Design review: a minibinder against a bacterial CENP-V/GFA domain-containing protein

The starting design is a helical minibinder of 94 residues that rests its first and fourth helices and its C-terminal tail against the target, a bacterial CENP-V/GFA domain-containing protein.

Target sequence: MISASCNCGVVRFELTEAPSTLGACYCSRCRKAGASAMVFIKKESLNWVSGQDQIAVYRPQQPYKYKRCFCKICGTSLGEVLSEEASFPVSANVFDGDLGLQVQFEEHVEDKPSWME

Starting design: SRALYLRRLRTFKKAALRHIAESVRETRNRRYAREARKLARRLREASDERLAEVVEEVLEELIRVQERLGAPRKAISKSEDILAAFRFVMEGRL

In silico complex, binder last:
Amino acid sequence: MISASCNCGVVRFELTEAPSTLGACYCSRCRKAGASAMVFIKKESLNWVSGQDQIAVYRPQQPYKYKRCFCKICGTSLGEVLSEEASFPVSANVFDGDLGLQVQFEEHVEDKPSWME
Amino acid sequence: SRALYLRRLRTFKKAALRHIAESVRETRNRRYAREARKLARRLREASDERLAEVVEEVLEELIRVQERLGAPRKAISKSEDILAAFRFVMEGRL
């Protein structure tokens, strides 16, 4: 089991399978969410422990479709954790241990701020 | 632009090829190795015009071969994750 939690600990979930694909996106939307690093997880691997009802969802304006979830108490970005898709991105930052992954793809590198070099 | 689009496709091509190569090195199943090498060749030989289609087809077929021939769950999971990331990125969902 791989555990994940928000900063305040109210939202907790576990994965039955380790994620294997880590990406970074530097677009303004990912940067404003503080969630440029993402892993893809499977819906069937995700087990809720507590606090699912404390998740707020930002529903983006068209044409964007990424419904960014966050803890409504502490603001921790969770990614698309309430997705109905078979697989979806979750913030890499919410996992309690080191996933042992390296960045495998980068998106919107042209928008990467100079301080992140 | 078309150059940025192709760069993105080539990133996923490289990720898929690395994964296939690792899975071939780790397997003792010679039938799996032959099938996976065929898929890798299709991916290497794809034209730029067809690359997006071929990446998706190769990963889908790889998963089917892995399931049929009993590949380790970890290897199947990685194929699934690469395919999911590819679809997410290429559909412009970010």

On binder helix 4, A85 and F88 lie on a largely aromatic surface formed by target F40, Y66, P89 and F105, while S77, E80 and D81 gather around target K42. Helix 1 sets T11 and F12 against target F105 and pairs R8 with target E107. The tail ends in L94, near target C25 and M38. Both chains have an E80, so its owner is always named.

All structures and binding changes here are computed, reflecting how a model rates each predicted interface, and none is measured. Each design is made from the running best, initially the starting design, and compared with it.

1. A15L enlarges a helix 1 alanine that has no consistent contact with the target. Against the running best, predicted binding is stronger. L15 lies against target Q104, probably bridging a gap that a methyl group cannot span. The substitution is carried forward.

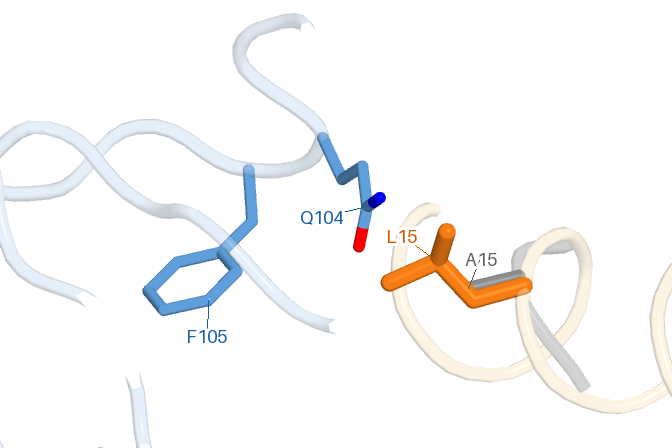
A15L beside target Q104 and F105, with the old side chain in gray, the new one in orange and target residues in blue. Dashes in these pictures mark polar contacts in a single prediction; the text follows the consensus of the predictions, so the two can differ.

2. I82M changes a helix 4 residue that only grazes target T21. The model estimates that binding is essentially unchanged. Methionine also just brushes T21, so its flexibility appears to add little, and I82 stays.

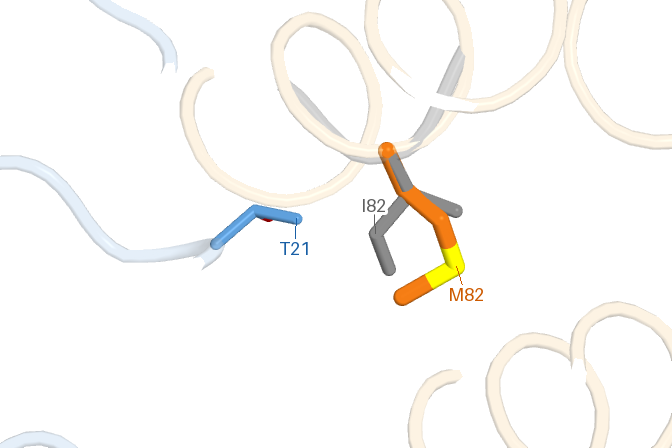
I82M with target T21.

3. A84S adds a hydroxyl on helix 4, where alanine lightly touches target F40 and S87. The expected effect is that binding gets neither stronger nor weaker. Serine hydrogen-bonds to S87, but this may only repay the cost of taking both hydroxyls out of water. A84 is retained.

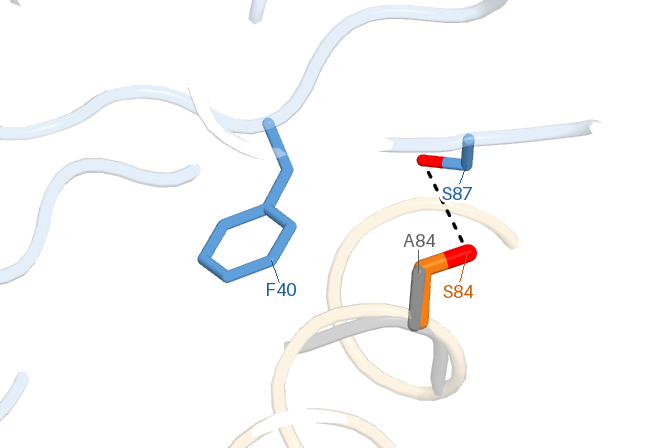
A84S with target F40 and S87.

4. D81L+A85E alters two helix 4 residues: D81 hydrogen-bonds to target S20 and forms a salt bridge with K42, and A85 sits against target F40 and F105. With this pair, the binder is predicted to hold the target far more loosely. The model cannot place it reliably, so the new contacts are unknown. Removing a charge from a polar site and pushing one against aromatic rings could each be costly. Neither substitution is kept.

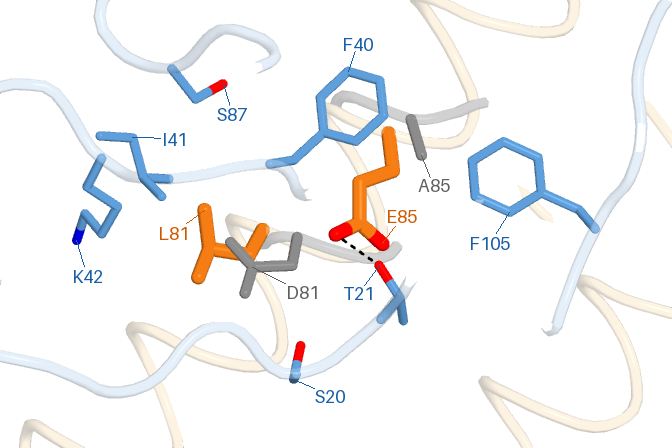
D81L+A85E with target residues including S20, F40, K42 and F105.

5. A16V+V89I enlarges A16 on helix 1, which has no lasting target contact, and V89 on helix 4, which meets target F105 and E107. Relative to the running best, computed binding is equivalent. V16 stays out of the interface and I89 has the same partners as valine, so the added bulk seems to find nothing new. The pair is set aside.

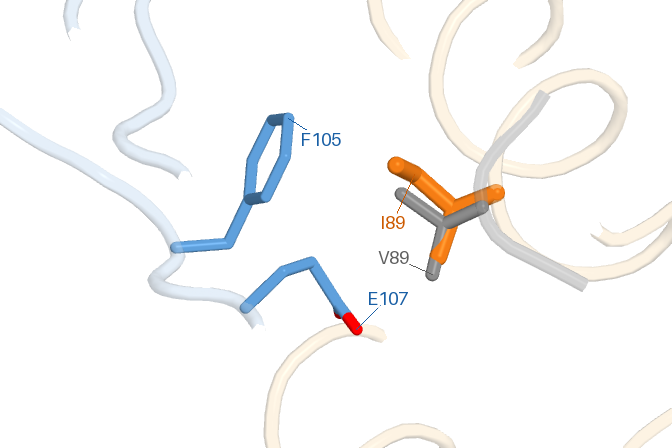
V89I with target F105 and E107.

6. L4H replaces a helix 1 leucine that skims target E110. By the model's estimate, binding hardly changes. Histidine rests more fully against E110, but this peripheral contact apparently counts for little, and L4 remains.

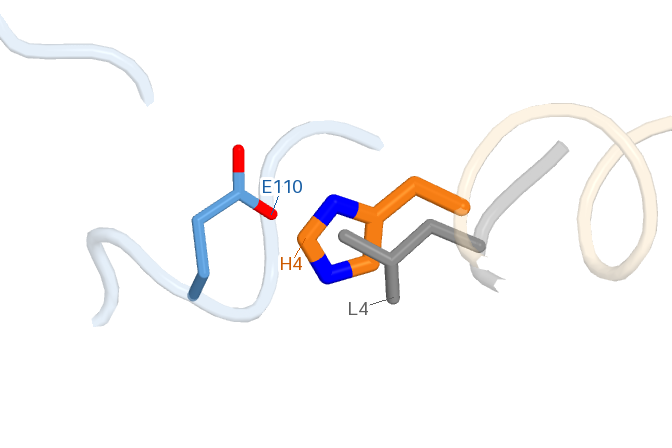
L4H with target E110.

7. F88W+R93Q changes F88 on helix 4, which contacts target F40, Y66 and P89, and tail residue R93, which has a backbone hydrogen bond to target Y66 and a salt bridge to target E80. The predicted effect is no real change in binding. W88 keeps the old partners, adds target M38 and hydrogen-bonds to target E80. Q93 disengages, however, and binder L94 loses target C25, R29 and M38. Gains and losses may cancel, and the running best stands.

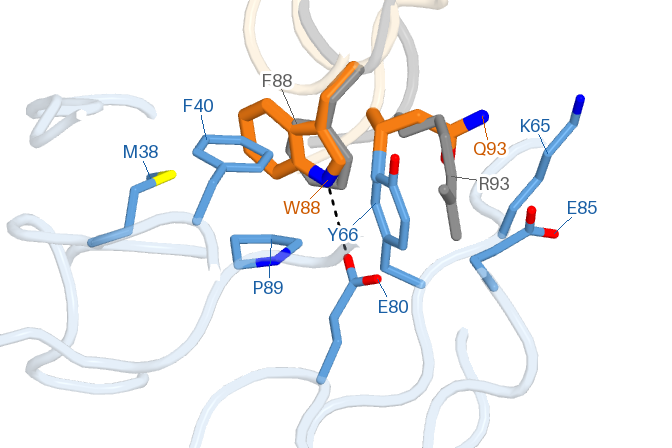
F88W+R93Q with target residues including M38, F40, Y66, E80 and P89.

8. D81Q+V89K replaces, on helix 4, the aspartate bonded to target S20 and K42 and the valine against target F105 and E107. Once both are in place, modelled binding is much looser. Q81 hydrogen-bonds to the target backbone at A18, S20 and T21, but the K42 salt bridge is gone, as is a hydrogen bond from binder S77 to K42. K89 touches E107 but not F105. The lost charge pair and the lost nonpolar contact are both plausible causes. The design is dropped.

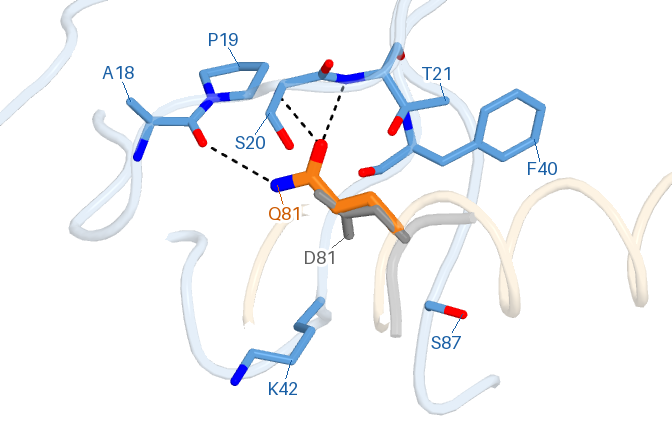
D81Q with target residues including A18, S20, T21 and K42.

9. K78R exchanges a helix 4 lysine that leans on target S20. Compared with the running best, binding is predicted to be stronger. R78 hydrogen-bonds to the S20 backbone and to target T21 and Q104. The charge is the same, so the gain probably comes from the broad guanidinium group, which can donate to several acceptors at once. K78R joins A15L in the running best.

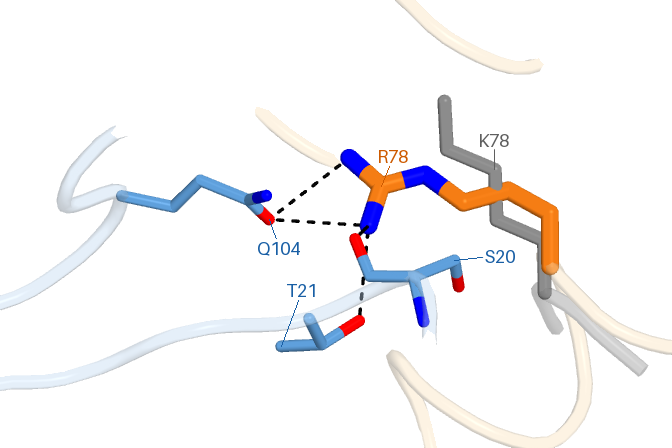
K78R with target S20, T21 and Q104.

10. L9A trims a helix 1 leucine with no persistent target contact. The model estimates about the same binding. Alanine also stays clear of the target, and although binder F88 loses its contact with target Y66, that has no evident cost. L9 is kept.

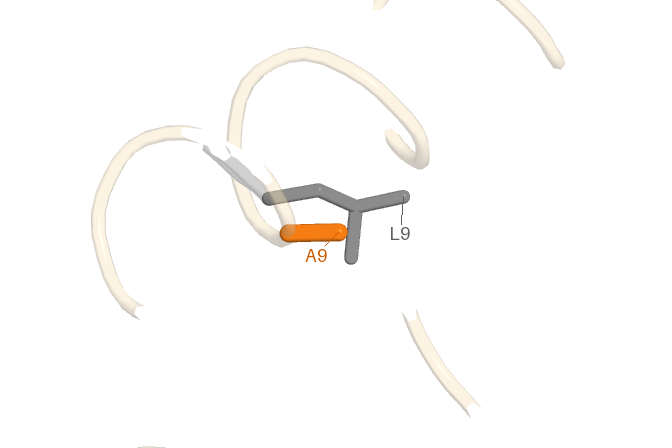
L9A, with no target residue near enough to be drawn.

11. R8H+R93I replaces two salt-bridging arginines, R8 on helix 1 with target E107 and R93 in the tail with target E80. The expected effect is that binding gets far weaker. H8 hydrogen-bonds to E107 and I93 rests on target K65, but both salt bridges disappear. Since design 7 tolerates losing R93, R8 is the likelier cause, though neither is changed alone. Both arginines stay.

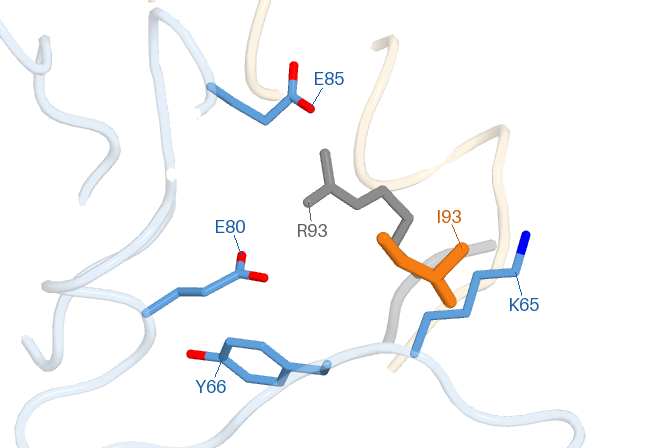
R93I with target K65, Y66, E80 and E85.

12. E80W replaces the binder's helix 4 glutamate, which pairs with target K42 but also lies near the like charge of target E17. With this substitution, the binder is predicted to bind more loosely. Tryptophan still lies against K42 but cannot balance its charge, which suggests that the salt bridge is worth more than relief from E17. Binder E80 is retained.

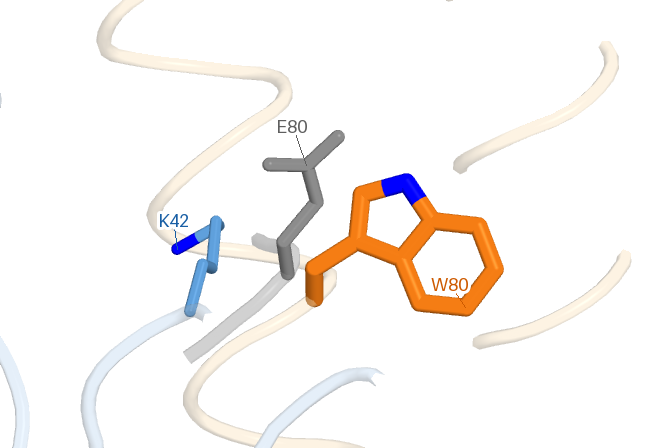
Binder E80W with target K42.

13. R28G removes the side chain of a binder loop residue that makes no regular target contact. Against the running best, computed binding is equivalent. Glycine makes none either, consistent with a position outside the interface, and the substitution is not adopted.

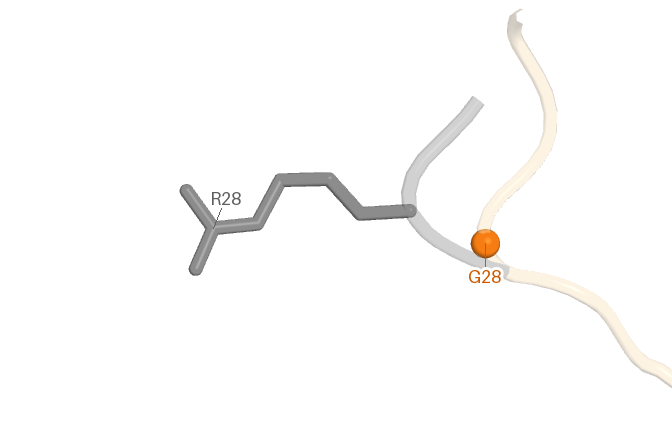
R28G, with no target residue within drawing range.

14. A85W puts a bulky ring on helix 4, where alanine meets target F40 and F105. The predicted effect is that binding becomes much weaker. W85 additionally reaches target T21, G23 and M38, but binder T11 and V89 lose F105, and L15 loses target Q104. The ring probably wedges apart surfaces that fit closely around alanine. A need for a small residue would also fit design 4, and A85 stays.

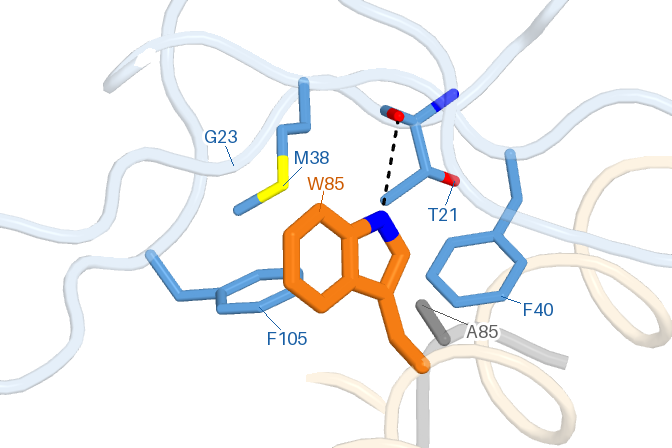
A85W with target T21, G23, M38, F40 and F105.

15. F88N+V89N makes two helix 4 residues polar: F88, on the target surface around F40 and P89, and V89, against target F105 and E107. With both asparagines, the binder is expected to bind far more loosely. N88 makes only glancing contacts, and N89 hydrogen-bonds to E107 but leaves F105. Binder R8 also loses its salt bridge to E107, and L15 its contact with target Q104. Poorer coverage of the aromatic surface is a likely cause, though the substitutions cannot be separated. Neither is carried forward.

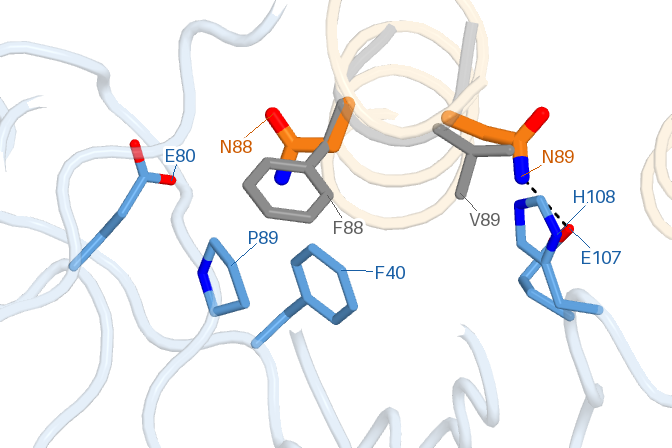
F88N+V89N, with the old binder laid onto the new pose, beside target F40, E80, P89, E107 and H108.

16. E22D+L94F shortens E22 on helix 1, which has no stable target contact, and replaces terminal L94, which here touches target C25 and M38 and hydrogen-bonds through its backbone to target R29. The model estimates that the pair strengthens binding. F94 keeps C25 and R29 and trades M38 for target Y66 and E107, while D22 stays out of contact. The aromatic ring is the more plausible source of the gain, but no design isolates it. Both substitutions are kept.

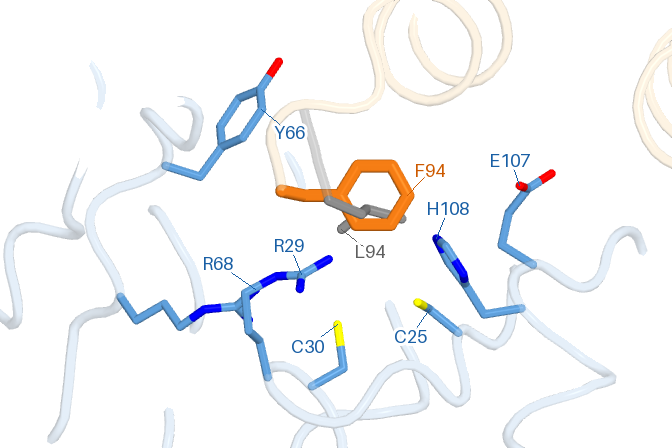
L94F with target residues including C25, R29, Y66 and E107.

The best design overall is design 16, which carries A15L+E22D+K78R+L94F. It is predicted to bind far more strongly than the starting design, and its interface is modelled with confidence.

Final design: SRALYLRRLRTFKKLALRHIADSVRETRNRRYAREARKLARRLREASDERLAEVVEEVLEELIRVQERLGAPRKAISRSEDILAAFRFVMEGRF

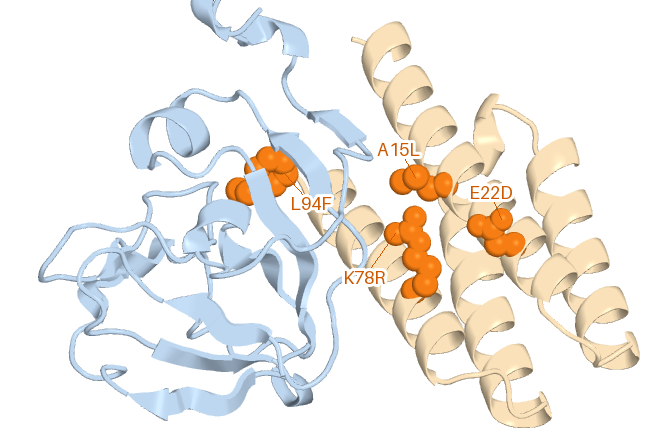
The whole final complex, with the target in pale blue, the binder in pale orange and the side chains that differ from the start as orange spheres.

The predictions favor a closely fitting nonpolar center over target F40 and F105: a small residue at binder position 85, an aromatic ring at 88 and a branched aliphatic residue at 89, flanked by T11 and F12. Around that center they favor matched charges, with binder E80 and D81 at target K42 and, probably, R8 at target E107. Support for positions 8, 81, 88 and 89 comes only from paired substitutions. At the edges, the favored side chains extend the interface: leucine at 15 to target Q104, arginine at 78 to target S20, T21 and Q104, and probably phenylalanine at 94 to target C25, Y66 and E107.

The predictions argue against bulk at 85, against giving up the salt bridges to target K42 or E107 and, less certainly, against polar or charged side chains over the aromatic center. Extra contacts are not enough on their own, and the safest additions appear to be those that leave this center and its surrounding charge pairs intact.